# Fitting a minibinder to a Pseudomonadota sulfotransferase

The site on this sulfotransferase from Pseudomonadota posed a problem of mixed chemistry. Its largely helical surface set charged and polar side chains among hydrophobic ones, and a 67-residue minibinder had to cover nonpolar patches without stranding polar groups away from water. All structures and binding outcomes described here were computed, not measured.

Target sequence: MLQFILDDLPDVCMPTGESHFIIPLFRNQQSFGGLDTHEGMRHLLQTLHNFNSIFLYGDLHGVKFDVDRLADEFLAEGRVTVRDVIAGIFEKNAAGLGKHRWGDKTPYYALHLDKLVAWWPDAKFIHLVRDGRDVALSLFGRQHDFSAYNVYYAAQYWQQYVDVCRTQGSQLPAGQYLEIRYEDVLNDKESAIRAVCDFIGEPCPDMLQQAGHVRSDAALKLKTVRTDNQGKWRRALNAWQIRVFESEAGTTLRQSGYPLLTSARRLPLPLRVFYRLHTVLSIKLYRLLGRNRSKLNFIVRPAESSQASSTP

Starting binder: MTYEEILEIMLKIMKEEGYSDSRRRLFRYHYRKFTAGIDDDDPLGLFYVILFIILYILSDDDDDYYF

Computed backbone of the complex, before any changes:
Amino acid sequence: MLQFILDDLPDVCMPTGESHFIIPLFRNQQSFGGLDTHEGMRHLLQTLHNFNSIFLYGDLHGVKFDVDRLADEFLAEGRVTVRDVIAGIFEKNAAGLGKHRWGDKTPYYALHLDKLVAWWPDAKFIHLVRDGRDVALSLFGRQHDFSAYNVYYAAQYWQQYVDVCRTQGSQLPAGQYLEIRYEDVLNDKESAIRAVCDFIGEPCPDMLQQAGHVRSDAALKLKTVRTDNQGKWRRALNAWQIRVFESEAGTTLRQSGYPLLTSARRLPLPLRVFYRLHTVLSIKLYRLLGRNRSKLNFIVRPAESSQASSTP
Amino acid sequence: MTYEEILEIMLKIMKEEGYSDSRRRLFRYHYRKFTAGIDDDDPLGLFYVILFIILYILSDDDDDYYF
Repeated sequence: MLQFILDDLPDVCMPTGESHFIIPLFRNQQSFGGLDTHEGMRHLLQTLHNFNSIFLYGDLHGVKFDVDRLADEFLAEGRVTVRDVIAGIFEKNAAGLGKHRWGDKTPYYALHLDKLVAWWPDAKFIHLVRDGRDVALSLFGRQHDFSAYNVYYAAQYWQQYVDVCRTQGSQLPAGQYLEIRYEDVLNDKESAIRAVCDFIGEPCPDMLQQAGHVRSDAALKLKTVRTDNQGKWRRALNAWQIRVFESEAGTTLRQSGYPLLTSARRLPLPLRVFYRLHTVLSIKLYRLLGRNRSKLNFIVRPAESSQASSTP
Repeated sequence: MTYEEILEIMLKIMKEEGYSDSRRRLFRYHYRKFTAGIDDDDPLGLFYVILFIILYILSDDDDDYYF
């Protein structure tokens, strides 16, 4: 939702998908030596290709990803660090669309703002918080992607992302962290857009003066997002699921402005341990059966001569 | 020994075992949430805290599988 609004701005480019590679590359940047050579640069770009080709080929509309061509371009541009190569990909994508600013929307990065700030000290972060009880429904709909095999884990998953992101974001210099509730965007889209534009320092489109001429694909996409796409948890979660969720995430729900239905008393210790055991056993079972997809598999392979046999 | 003293011992062991800063930060976060309100001198409390630690370590955190 916000990514489409931002991408519709005249000078902001937001890819439609999720990169997922920035944090793995941050952690593994020491494994990519020789970025001043074609072989080293190709190794990095091939690692990116192997990790998330769907994003690179499907979600970057301003640049055609090609390992050998980009290696030549980045070397000619003097981009010799992992950070600069990542920035280069997003900058080329933005430039190909006639834009100068780029951003990324990958919810996974909410746990790692400290790493993003280490690479980009002036970056601005927008944390879109949604009611965790509605998030739980989405997690259950993709249970094997998120290991969401019970509501206790779903509460922990949501709570950790919100708490960690908020803690790190609150420690950033003023003007670099903005927290917005998803429900507030749905209920007053114009006010949310204005707040985001003011936060990033971009001209806010006049949604009211855009009588069909300048009203964009973002405005149309916002109209297709149902205003009642909130509070679905009240119908879809049973009383026990709500009780369990609020017992674990009640403090974070209240801190985020979401009223509770229960007292949010903590579950007894044996029951909390049971839910943790159930999570561990369920993950192991479904991985054995080949169904669990929640693990990111970022693999740095050596620059192998068997791959190089196809390159002169 | 308090639950915070146990936490610091665990964090030191995890660092020595090669756990990333991110994994240790998340362990601290979850440990403190789990142990909040459990009396240090409650033997059943300690038993469940030990079970929490075992189950947390058995969880497949994939942040460090990239090497």

The starting design had no reliable pose on the target. Each step edited the current lead and was compared with it.

## S22->T and S59->A

With S22->T in the binder's helix 2 and S59->A in helix 3, predicted binding was far stronger. A well-defined complex appeared. T22 hydrogen-bonded to the target's R27, H112 and K115 and packed against H112, while A59 grazed target V280 and I283. Threonine keeps serine's hydroxyl and adds a methyl for packing, and alanine favors a helix, so either could have helped. Both were carried forward.

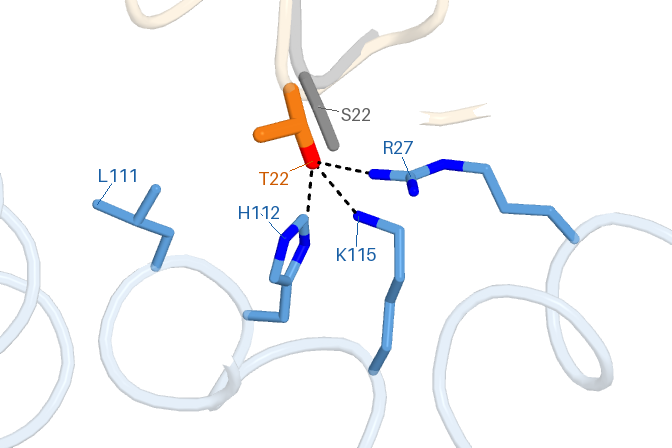
S22->T beside target R27, L111, H112 and K115, with the old side chain gray, the new one orange and target residues blue. Throughout, dashed lines are the polar contacts of just the one model drawn; a bond that most other predictions lack is treated as absent in the text.

## L55->M

L55->M, in helix 3, weakened predicted binding. Leucine had rested on the target's R276, L277 and V280; methionine kept R276 and L277 but traded V280 for V273. The branched, less flexible leucine probably fitted this patch better, and it stayed.

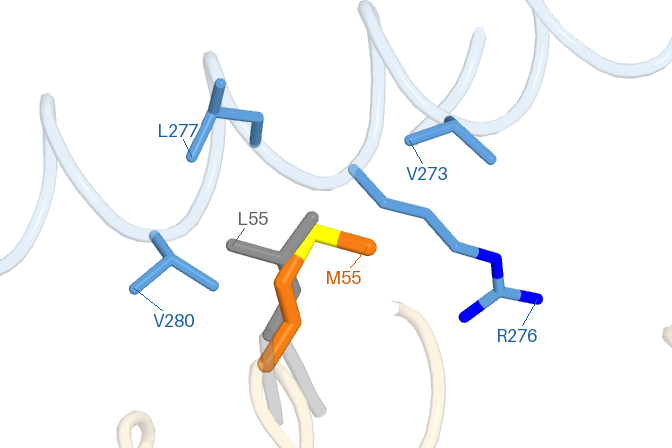
L55->M with target V273, R276, L277 and V280.

## D21->Y and Y29->E

The helix 2 edits D21->Y and Y29->E left predicted binding far weaker, with no trustworthy pose. D21 had formed a salt bridge with target K115, and Y29 had packed on target Q160 and D163, hydrogen-bonding to the latter. The edits removed a charge pair and would have put one carboxylate beside another. Either could explain the loss, and neither was kept.

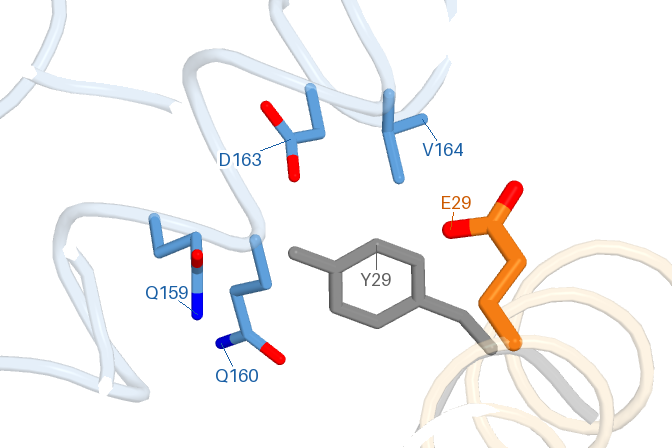
Y29->E laid onto the earlier pose, near target Q159, Q160, D163 and V164.

## D61->S and F67->M

Predicted binding was far weaker after D61->S and F67->M in the binder's C-terminal tail, and the pose became uncertain. D61 had paired with target R287, while F67 had nestled against target P24, L25, N28, F32 and T47. Serine lacks the charge and methionine the flat ring, so both ends of the tail may have loosened. The pair was dropped.

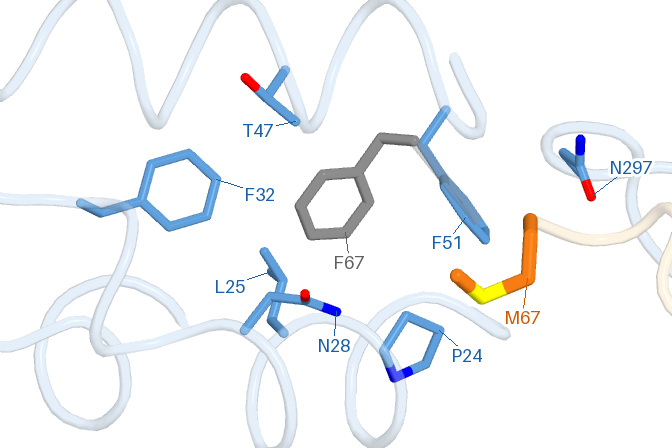
F67->M laid onto the earlier pose, among target P24, L25, N28, F32, T47 and F51.

## L58->I and D64->G

Combining L58->I in helix 3 with D64->G in the tail made predicted binding far weaker. No dependable pose remained. L58 had packed on target V280, and D64 had made a salt bridge with target R27. Glycine removes that charge and frees the backbone, while isoleucine's beta branch suits a helix less well. Their effects could not be separated, and both were discarded.

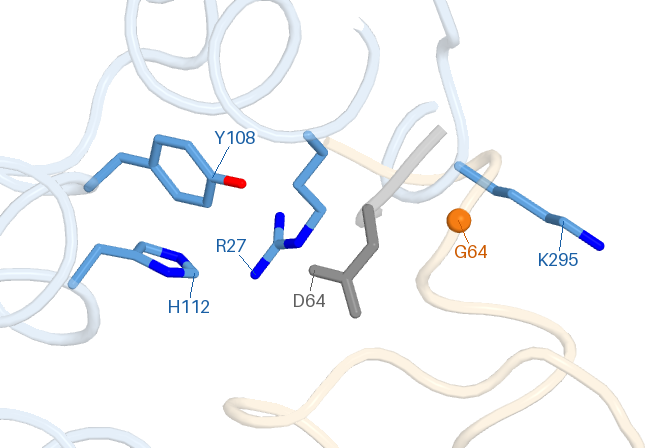
D64->G laid onto the earlier pose, near target R27, Y108, H112 and K295.

## Y56->W

Y56->W in helix 3 gave stronger predicted binding and became the current lead. Both rings only brushed target R276, so the local contact did not explain the result. Elsewhere, binder K33 gained a salt bridge to target E248, binder D63 packed on target Y161, and the backbone of binder Y65 hydrogen-bonded to target R27. The larger ring may have subtly reseated the binder.

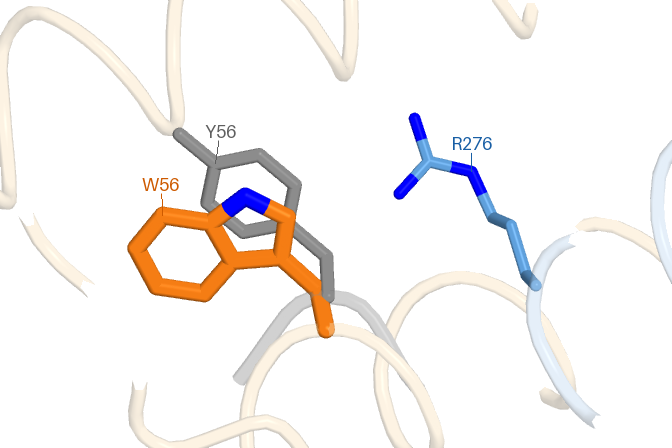
Y56->W beside target R276.

## R25->M and F34->H

With R25->M and F34->H in helix 2, predicted binding was essentially unchanged. R25 had bonded to the target's L111 backbone and paired with D114, though close to the like charge of K115; methionine packed on target V164 instead. F34 had packed on target L269 and V273, which histidine only skimmed, along with R266 and R272.

Binder D60 also lost its salt bridge to target K295, and binder Y65 its hydrogen bonds to target H20 and R27. New packing and relief of repulsion may have offset these losses. The current lead stood.

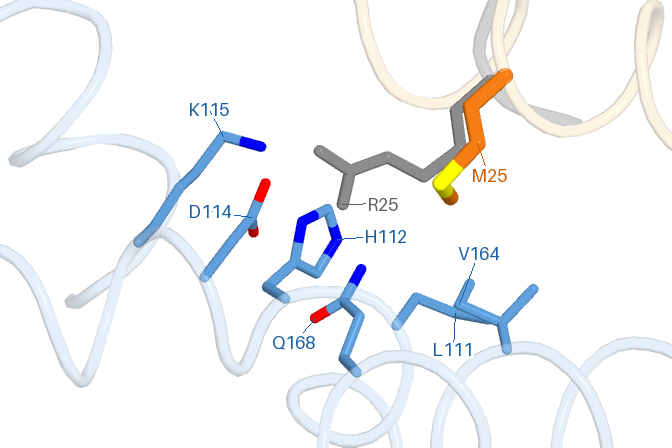
R25->M with target L111, D114, K115 and V164.

## A59->I

Predicted binding weakened with A59->I at the end of helix 3. Alanine had lightly touched target V280, I283 and R287, and isoleucine packed properly on V280. However, binder L58 lost V280, and binder D61 lost its hydrogen bond to target Y153 and its packing on I283. The extra bulk seemed to displace its neighbors, so alanine stayed.

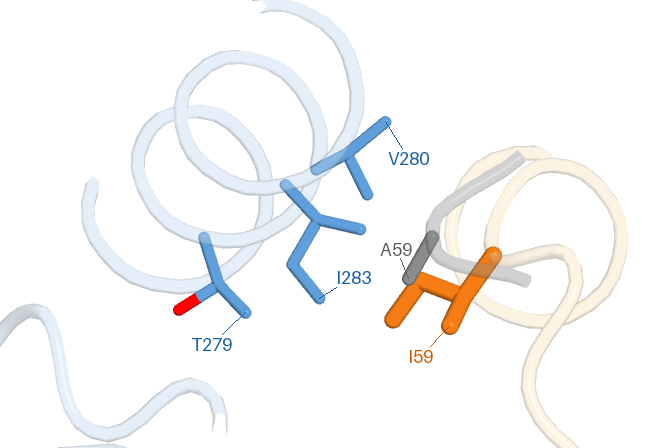
A59->I facing target T279, V280 and I283.

## E17->N and S20->T

E17->N in helix 1 and S20->T in the following loop together strengthened predicted binding. Neither residue at binder position 17 made a lasting target contact. S20 had only grazed target R27, whereas T20 packed against it, plausibly through its added methyl. That was the visible gain, although removing the charge at position 17 could also have mattered. Both edits entered the current lead.

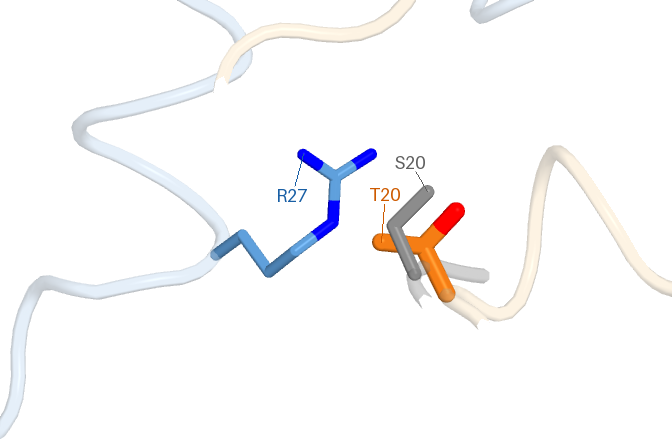
S20->T beside target R27.

## L26->F and A59->I

Pairing L26->F in helix 2 with A59->I in helix 3 produced weaker predicted binding. L26 had packed on target L111 and Q160; phenylalanine took L111 and H112, I59 again pressed on target V280, and the pose shifted. Binder D21 lost its salt bridges to target R27 and K115, and binder T22 its hydrogen bond to R27.

New salt bridges, from binder K33 to target D163 and binder D61 to target R287, apparently did not compensate, nor did binder F67 packing on target Y153. Since A59->I had already hurt alone, the phenylalanine's share was unclear. Neither was retained.

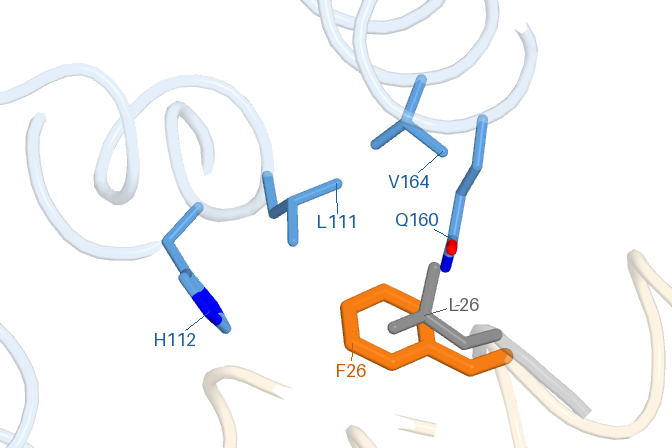
L26->F with target L111, H112, Q160 and V164.

## R25->K and L26->A

The adjacent helix 2 edits R25->K and L26->A weakened predicted binding. Lysine kept the salt bridge to target D114 and the unfavorable neighbor K115, but lost arginine's bond to the L111 backbone. Alanine gave up L111 and scarcely reached target Q160. Binder T22 also lost its hydrogen bond to target H112, and binder K33 its packing on target Q159. Methionine had been tolerated at position 25, albeit in another pair, so I suspected the missing leucine bulk. Both edits were set aside.

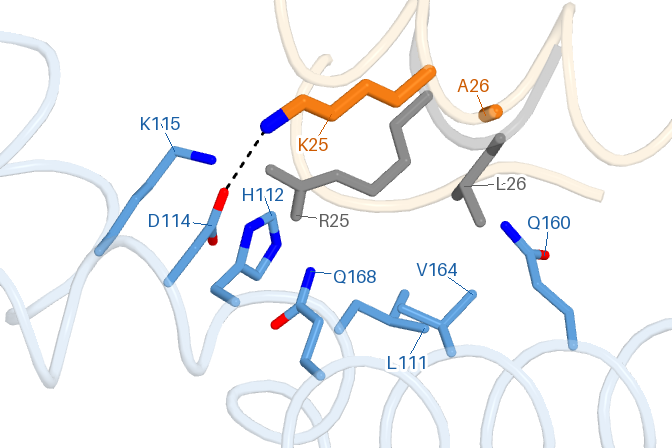
R25->K and L26->A near target L111, D114, K115 and Q160.

## L26->D and L51->K

After L26->D in helix 2 and L51->K in helix 3, predicted binding was far weaker and no credible pose survived. The leucines had covered target L111 and Q160, and target V273, respectively. Burying a charge against either patch would cost hydration without an obvious partner in return. Both leucines stayed.

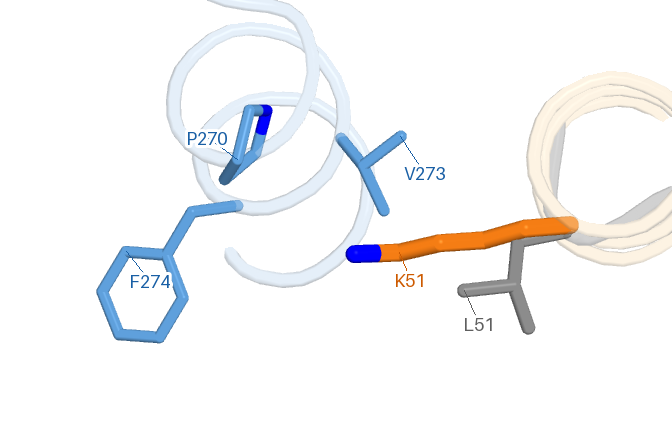
L51->K laid onto the earlier pose, near target P270, V273 and F274.

## L46->F

L46->F in helix 3 made no appreciable difference to predicted binding. Neither side chain engaged the target steadily, so the added ring presumably had nothing to offer the interface. It was not adopted.

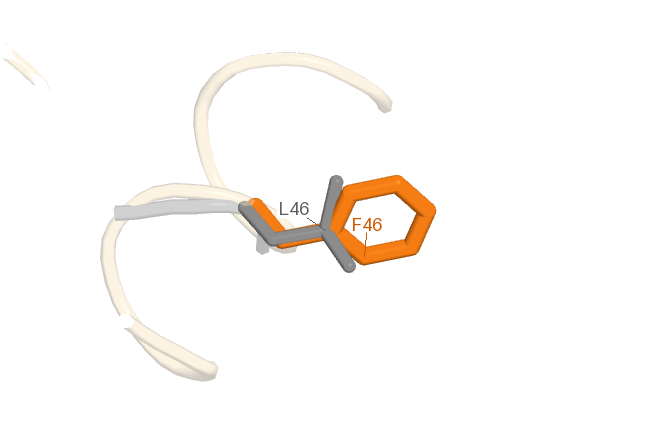
L46->F, with no target residue close enough to be drawn.

## A36->E and I38->V

Predicted binding held about level with A36->E and I38->V in the loop after helix 2. The backbone of A36 had hydrogen-bonded to target R266; glutamate made only slight contact there, despite its opposite charge. Valine preserved isoleucine's packing on target L269, while binder F52 lost its packing on target R276. This loop seemed tolerant, and the current lead was kept.

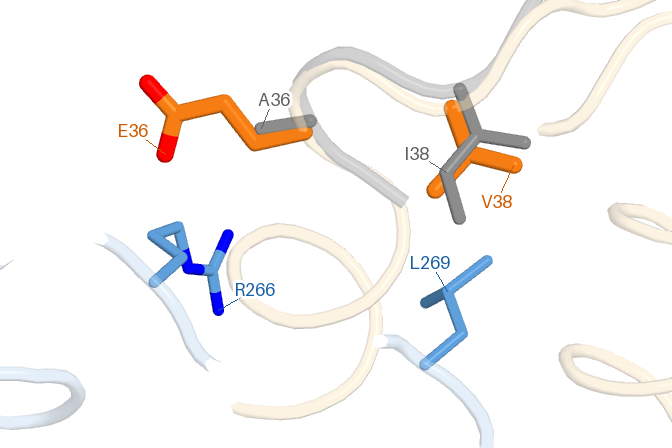
A36->E and I38->V with target R266 and L269.

## H30->Q and F52->E

H30->Q in helix 2 with F52->E in helix 3 gave weaker predicted binding. Glutamine kept histidine's hydrogen bond to target Q160 and added one to the Q156 backbone, but lost the packing on both residues. Glutamate lay against target R276, as phenylalanine had, and added a salt bridge. Meanwhile, binder L58 lost target V280 and binder D61 lost target I283. The new polar bonds apparently did not repay the lost packing, and neither edit was kept.

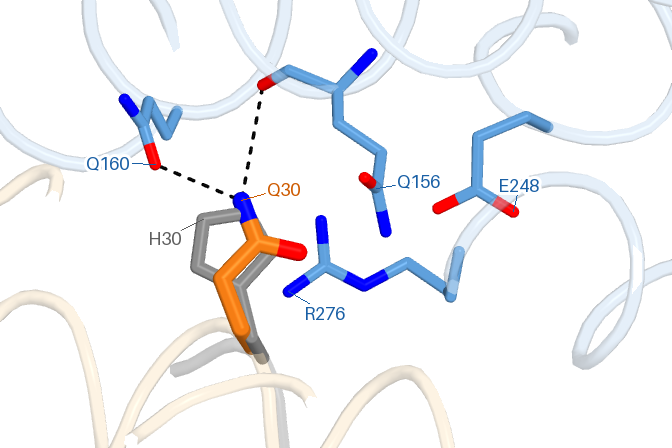
H30->Q near target Q156, Q160, E248 and R276.

## What the predictions favor at this site

The best design carried E17->N, S20->T, S22->T, Y56->W and S59->A. It had a confidently modelled interface and far stronger predicted binding than the start.

Final binder: MTYEEILEIMLKIMKENGYTDTRRRLFRYHYRKFTAGIDDDDPLGLFYVILFIILWILADDDDDYYF

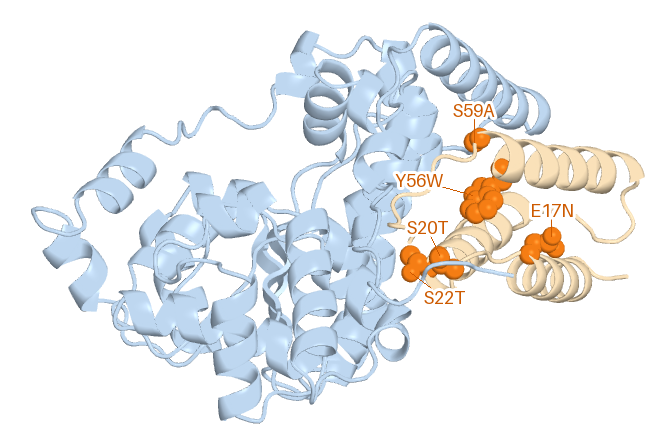
The final complex, with the target pale blue, the binder pale orange and side chains that differ from the start as orange spheres.

Around helix 2, the predictions favored threonines at binder positions 20 and 22 and an acid at 21, facing the target's R27, H112 and K115. They also favored leucine at 26 against target L111, and rings able to hydrogen-bond at 29 and 30, along target Q156, Q159, Q160 and D163. Binder positions 25, 34, 36 and 38 appeared more forgiving.

Helix 3 was best served by hydrophobic side chains, with binder Y48, L51, F52, L55 and L58 covering the target helix from L269 to V280, tryptophan at 56 and little bulk at 59. The favored tail was acidic, then aromatic. Binder D60 and D64 paired with target K295 and R27, and binder D61 and D63 hydrogen-bonded to target Y153 and Y161. Binder Y65 and F67 packed around target F51, while the backbone of binder Y66 bonded to target F298 and V300.

The predictions argued against methionine at 55 and isoleucine at 59. Less certainly, because those edits came in pairs, they disfavored charging the interface leucines, removing the acids at 21, 61 and 64, or giving up the rings at 29, 30, 52 and 67.